# An antibody against a type III secretion chaperone

The target is a type III secretion system chaperone from Gammaproteobacteria.

Target sequence: MLNIIYRLYDALGLEIDGDEPALVIDNELTVYFKESDDCLEMCCPVGPLPTDVSRLYKALQLNYCGPVVLATDAENTVLLALLRFADSCLASELESGLQQLIATTRHLRKTIIES

Starting antibody Fv, numbered sequentially along each chain: VH: EVQLVESGGGLVQPGGSLRLSCAASGFNLKYQTMNWVRQAPGKGLEWVGEILYPSKGFTTHYAESVKGRFTISRDDSKNSLYLQMNSLKTEDTAVYYCARLRRNLKDIGQHYVYFDPWGQGTTVTVSS VL: DIVMTQTPLSLSVTPGQPASISCKSSQSLVDSNGSTYLNWVLQKPGQSPQRLIYEVSRLASGVPDRFSGSGSGTDFTLKISRVEAEDVGVYYCMQLLGLITFGQGTKLEIK

Here is the predicted structure of the unmutated complex.
Amino acid sequence: MLNIIYRLYDALGLEIDGDEPALVIDNELTVYFKESDDCLEMCCPVGPLPTDVSRLYKALQLNYCGPVVLATDAENTVLLALLRFADSCLASELESGLQQLIATTRHLRKTIIES
Amino acid sequence: EVQLVESGGGLVQPGGSLRLSCAASGFNLKYQTMNWVRQAPGKGLEWVGEILYPSKGFTTHYAESVKGRFTISRDDSKNSLYLQMNSLKTEDTAVYYCARLRRNLKDIGQHYVYFDPWGQGTTVTVSS
Amino acid sequence: DIVMTQTPLSLSVTPGQPASISCKSSQSLVDSNGSTYLNWVLQKPGQSPQRLIYEVSRLASGVPDRFSGSGSGTDFTLKISRVEAEDVGVYYCMQLLGLITFGQGTKLEIK
């Protein structure tokens, strides 16, 4: 938990609350963190998983084109946006990746969830 | 449940010293920027100083009116903040508050910043 | 240091009537990222200060929507659309861009 997430919070100019980290953006989006031995995963719930094939294909096509990975939860109920980083990444890469994750999530909410 | 409680205020003569404490509960002081603010009788609020958190090296900053005389410190194992006041003057007479600085993201590179909570205050009287 | 100037310093308002408080800073409170570091704090009689408004116009949790904040750059305004008895106290603007400074305070009373 500590080294990668600490570097991200420091780069963002935030104090660490000391509990399991979840980052709320503008009271709108929540980014969850999962740390393993050699990577950090950022996960942002996008919304309910679409059930129609057309929207699922659009989500798969975004995986082909961009660094943000679209996935579902274990019960196939929620569309998730994910990014993963090596433990050695720079604070600027963490910050840039978070920005990409937020932007992708907002785009998907407008184009896939709300349509 | 999130609370700050100051203590250590009292009557002291000019030129004397006094140490104030601020005990935190309901949150971990360890990662928080903390502030002291004072209010002279019948007067407005005046910022006294701040102490930053570990990744900032516990850097301190002070109002010009107290610089060189006051020292802010913290003991994270006791979840407590301190204000050491030396060479006290009559104009230091005030209620002293501690306050926690909060930062939340509005967007990348943009923050909401405010004090929450404020303590209840402790009174320091500097008089001959 | 950034000087914060409030007007008026005292305000007596009939219940149910609006109130308006001005705060001016000696320099812009906007940082390079577009954030504006202007807050309003309320101190009710016999109490410690409490946050009221942050980032010019955002209401703190539990603050009724009859309160509003506006302004930009160096000129800021706090408004109460209908003053109630519980609104009595001293209102301070404060800046957090540089070393923190407060306005002189505006005492709100019911007449």

All structures and outcomes here are predictions, scored by computer and not measured in the lab.

## The VH loops and the target's nonpolar residues

Q: What do VH Y31F, L105Y and D107F do together?

A: The variant is far inferior by the score to the starting design, which remains the reference. Originally, VH Tyr31 rests against target Ile16, VH Leu105 nestles among target Leu14, Leu23 and Ile25, and VH Asp107 pairs with target Arg106. The variant cannot be placed reliably, so contacts cannot show which change is responsible.

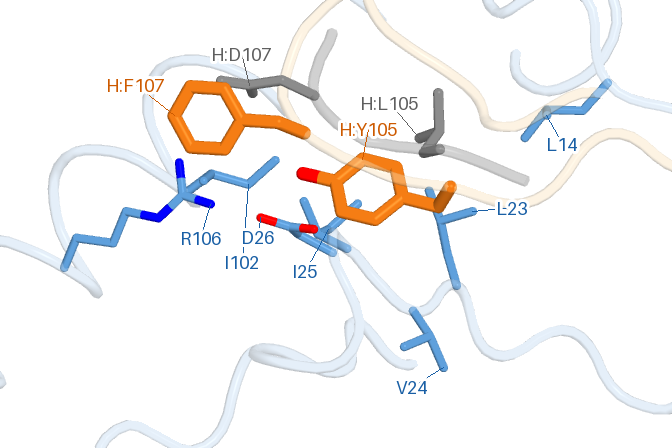
VH L105Y and D107F are overlaid on the reference pose near target Leu14, Leu23, Ile25 and Arg106, with old side chains gray, new ones orange and target residues blue. Dashes in these pictures mark polar contacts in a single prediction; some don't hold up in repeat predictions, and the text doesn't count them.

Q: How does VH I108H fare alone?

A: By the score, it is far inferior. In CDR-H3, VH Ile108 lies against target Leu12, Glu95, Leu98, Gln99 and Ile102. Histidine yields no trustworthy binding geometry, suggesting that a polar ring suits this largely greasy helical surface poorly.

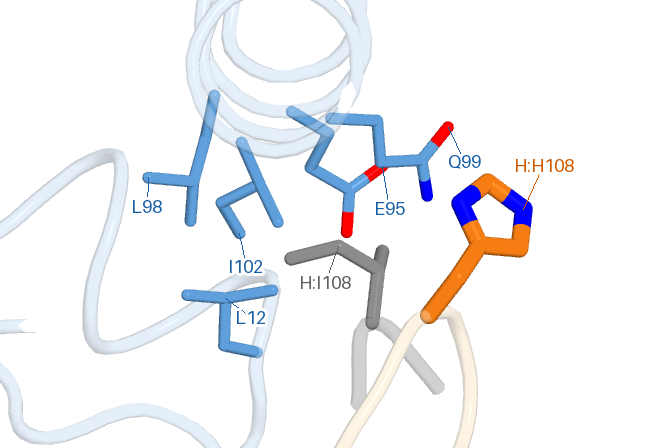
VH I108H is shown with target Leu12, Leu98, Gln99 and Ile102.

## Around target Asp10, Leu14 and Glu15

Q: What about VH Y53R with R103H?

A: This pair is superior by the score and becomes the reference. Both original side chains lean on target Glu15. Now VH Arg53 in CDR-H2 forms salt bridges with target Asp10 and Glu15, while VH Lys56 loses its bridge to Asp10. VH His103 hydrogen bonds to Glu15 through both backbone and side chain. These polar partners plausibly suit the acidic patch, though neither change is tested alone.

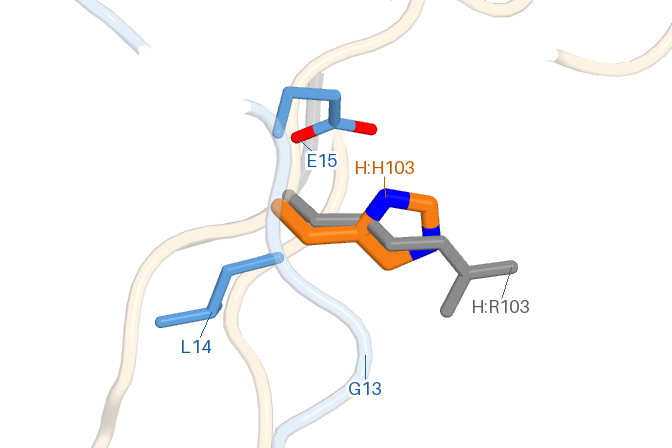
VH R103H appears beside target Gly13, Leu14 and Glu15.

Q: Does VH N104Q make a difference?

A: It is superior by the score and is carried forward. VH Asn104 grazes target Leu14, and the longer glutamine also just reaches target Asn27. Meanwhile, VH Arg53 loses its bridge to target Glu15, and VH Gln32 its hydrogen bond to target Ile16. These contacts do not readily explain the gain.

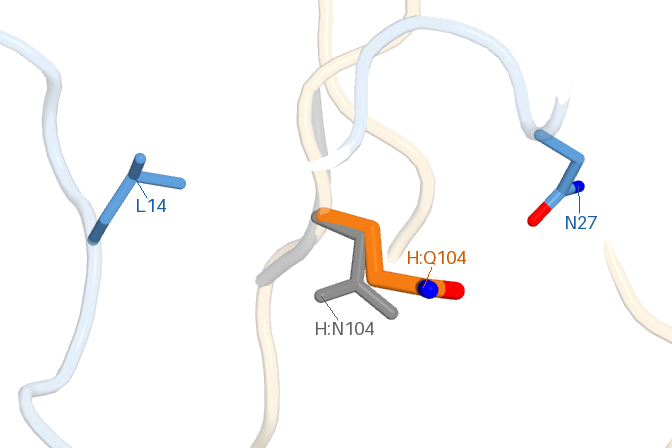
VH N104Q is drawn with target Leu14 and Asn27.

Q: What follows from VH H103R plus K106F?

A: The result is far inferior by the score. In the reference, VH His103 hydrogen bonds to target Glu15, and VH Lys106 skims target Ile25, Asp26 and Arg106. The variant's placement is too uncertain to reveal new contacts.

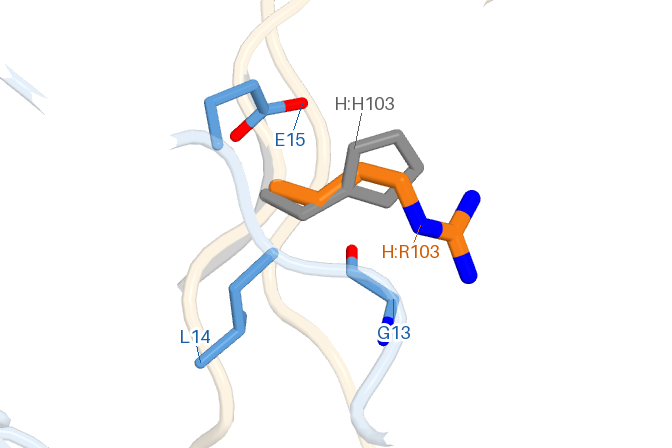
VH H103R is overlaid on the reference pose near target Gly13, Leu14 and Glu15.

## Charged partners: target Arg106, Asp10 and Asp17

Q: How do VH M34I, S55G and D107E perform?

A: Superior by the score, they form the new reference. VH Glu107 keeps aspartate's salt bridge to target Arg106, despite approaching the similarly charged target Asp26. VH Gly55 gives up serine's hydrogen bond to target Asp10, and VH position 34 makes no lasting contact either way. VH Ile108 regains contact with target Leu12, which may help, but the credit cannot be divided.

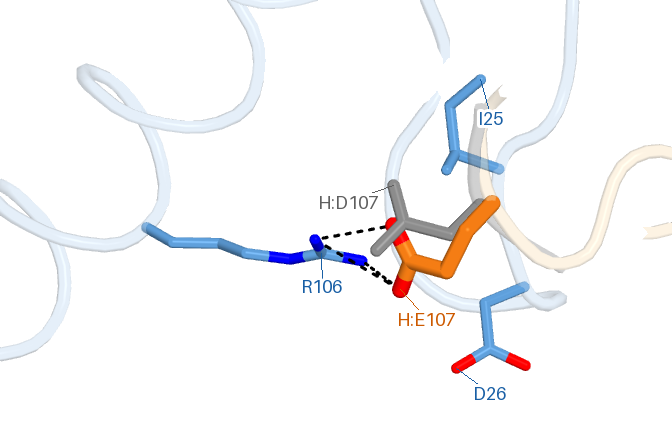
VH D107E is shown with target Ile25, Asp26 and Arg106.

Q: And VH R53S with E107L?

A: This variant is far inferior by the score. VH Ser53 trades the salt bridge with target Asp10 for a hydrogen bond to target Glu15, and VH Leu107 only brushes target Arg106. VH His103 also loses its backbone bond to Glu15. Removing the charge pairs is a likely cause.

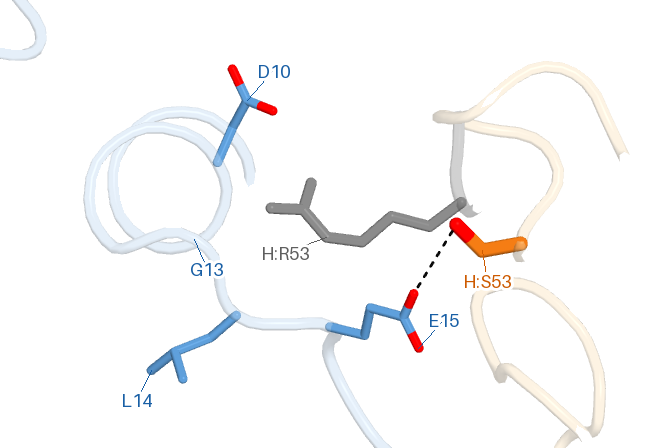
VH R53S appears with target Asp10, Gly13 and Glu15.

Q: What happens with VH R102Q and VL R58N?

A: The score is essentially unchanged, and the reference stays. VH Arg102 bridges to target Asp17, whereas glutamine merely grazes target Glu15. VL position 58 loses its faint contact with target Asp26 and Asn27. This particular salt bridge therefore seems dispensable here.

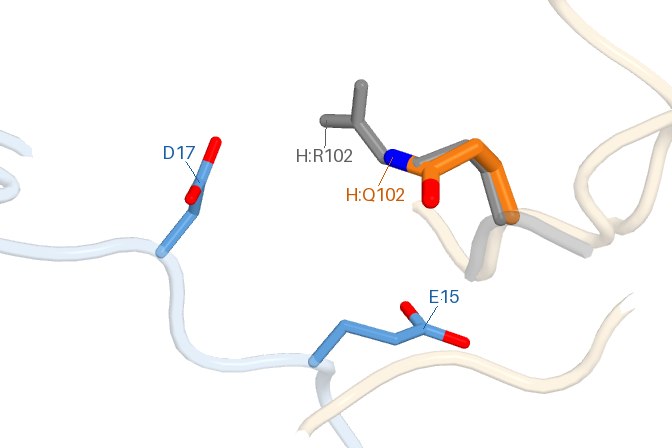
VH R102Q is drawn beside target Glu15 and Asp17.

Q: Where do VH Q32N, P54E and L101I, with VL R58V, leave the design?

A: It is superior by the score, and all are adopted. Like glutamine, VH Asn32 lies against target Glu15 and hydrogen bonds to the backbone of target Ile16. VH position 54 still has no stable contact, while VH Ile101 and VL Val58 remain marginal. VH Tyr112 settles against target Asp26, and VH Arg53 leaves target Gly13. Such small shifts offer no clear explanation.

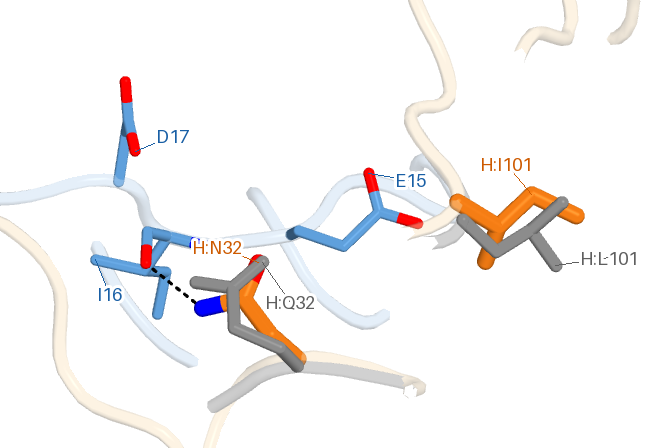
VH Q32N and L101I are shown with target Glu15, Ile16 and Asp17.

## The middle of CDR-H3

Q: What is the effect of VH F27N and I108R?

A: By the score, the pair is far inferior. VH position 27 stays peripheral, but VH Arg108 abandons isoleucine's contacts with target Leu12, Leu98 and Ile102, only skimming Gln99. The neighboring bridge from VH Glu107 to target Arg106 also disappears. As with histidine, a polar side chain seems ill suited here.

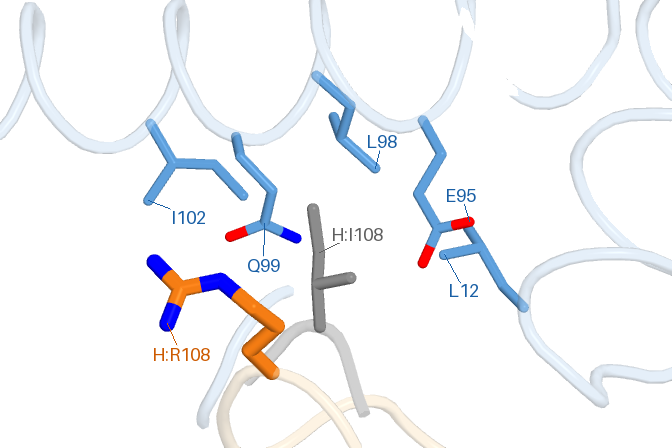
VH I108R appears with target Leu12, Leu98, Gln99 and Ile102.

Q: How about VH G26N, R53Q, R102K and L105N?

A: They are far inferior by the score, with no dependable structure of the complex. In the reference, VH Gly26 and Arg102 meet target Asp17, VH Arg53 pairs with target Asp10, and VH Leu105 sits among nonpolar side chains. Losing the leucine's hydrophobic surface or Arg53's charge could each matter.

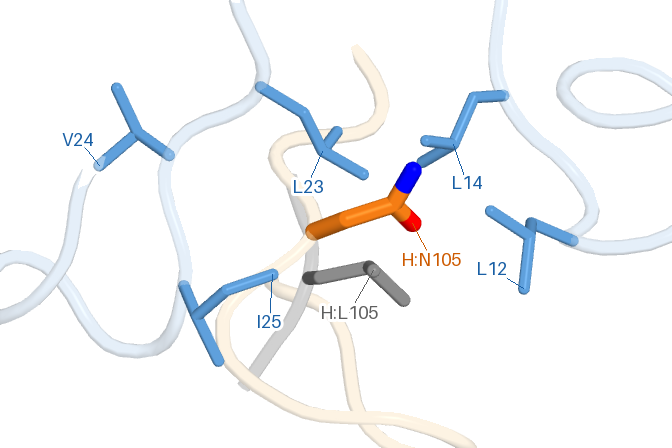
VH L105N is overlaid on the reference pose near target Leu14, Leu23 and Ile25.

## The flanks of CDR-H3

Q: What comes of VH N32Q, E107D and H111Y, with VL V58K?

A: The combination is inferior by the score. VH Tyr111 keeps histidine's hydrogen bond to the target Leu12 backbone and presses against target Leu12 and Leu14. VH Gln32 and Asp107 retain their polar links, and VL Lys58 makes no stable contact. However, VH Ile108 loses target Leu12, and VH Tyr112 loosens against target Asp26. The larger ring may displace useful contacts, though it is not tested alone.

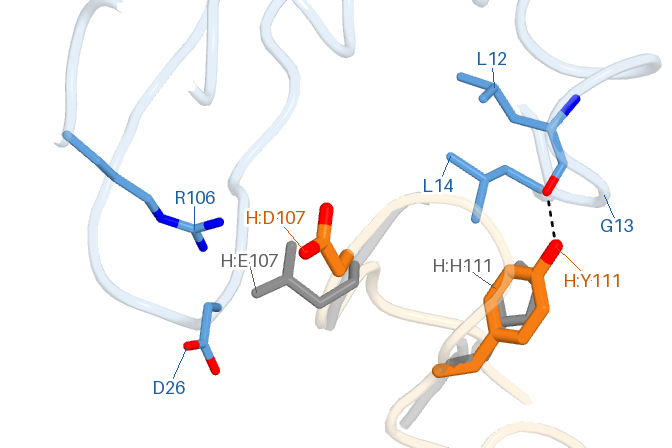
VH H111Y and E107D are drawn with target Leu12, Leu14, Asp26 and Arg106.

Q: What does VH Y112D do by itself?

A: It proves inferior by the score. VH Tyr112 both hydrogen bonds to target Asp26 and rests against it, while aspartate makes no lasting contact. A short, negative side chain is probably a poor partner for another carboxylate.

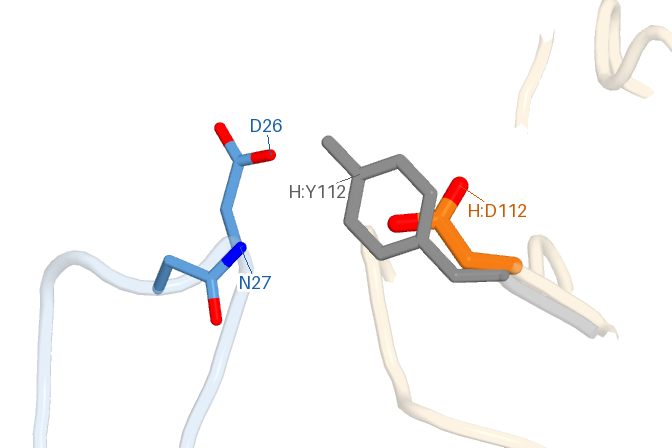
VH Y112D is shown beside target Asp26 and Asn27.

Q: How do VH F27R, R100K and H111Q compare with the reference?

A: By the score, they are inferior. VH Lys100 preserves the salt bridge to target Asp17, and VH Gln111 the bond to the target Leu12 backbone. VH position 27 loses its slight touch on Asp17, and VH Tyr112 sits less snugly on target Asp26. With the main polar links intact, the cause is unclear.

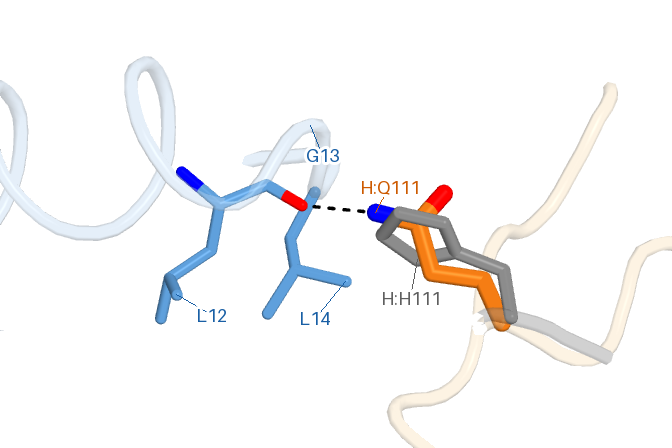
VH H111Q appears with target Leu12, Gly13 and Leu14.

Q: What about VH H103R with Q104G?

A: This variant is inferior by the score and is not kept. VH Arg103 replaces histidine's side-chain hydrogen bond to target Glu15 with a salt bridge. VH Gly104 loses the hydrogen bond that glutamine makes to target Asn27 in this reference. That loss, glycine's flexibility or the arginine itself could be responsible.

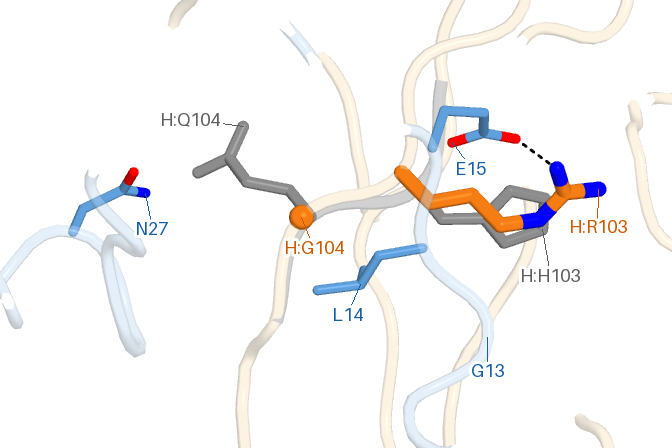
VH H103R and Q104G are drawn with target Leu14, Glu15 and Asn27.

## The whole interface

The best design carries VH Q32N, M34I, Y53R, P54E, S55G, L101I, R103H, N104Q and D107E, plus VL R58V. It is far superior to the start by the score, and its interface is predicted with confidence.

Final sequence: VH: EVQLVESGGGLVQPGGSLRLSCAASGFNLKYNTINWVRQAPGKGLEWVGEILREGKGFTTHYAESVKGRFTISRDDSKNSLYLQMNSLKTEDTAVYYCARIRHQLKEIGQHYVYFDPWGQGTTVTVSS VL: DIVMTQTPLSLSVTPGQPASISCKSSQSLVDSNGSTYLNWVLQKPGQSPQRLIYEVSVLASGVPDRFSGSGSGTDFTLKISRVEAEDVGVYYCMQLLGLITFGQGTKLEIK

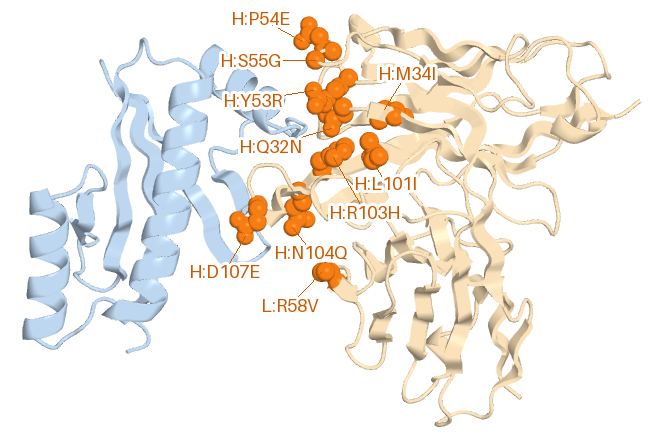
The final complex shows the target in pale blue, the binder in pale orange and side chains that differ from the start as orange spheres.

The predictions favor aliphatic anchors in CDR-H3: VH Leu105 against target Leu14, Leu23 and Ile25, and VH Ile108 against target Leu12, Leu98 and Ile102. Around them, they favor complementary charges, with VH Arg53 facing target Asp10 and an acid at VH 107 facing target Arg106. Hydrogen bonds complete the pattern, linking VH His103, Gln104 and Tyr112 to target Glu15, Asn27 and Asp26, respectively.

The evidence is most direct at VH 104, 108 and 112, each tested alone. The predictions disfavor polar replacements at VH 108 and aspartate at VH 112. More tentatively, they argue against tyrosine or asparagine at VH 105, arginine at VH 103, and removing the charge from VH 53 or 107.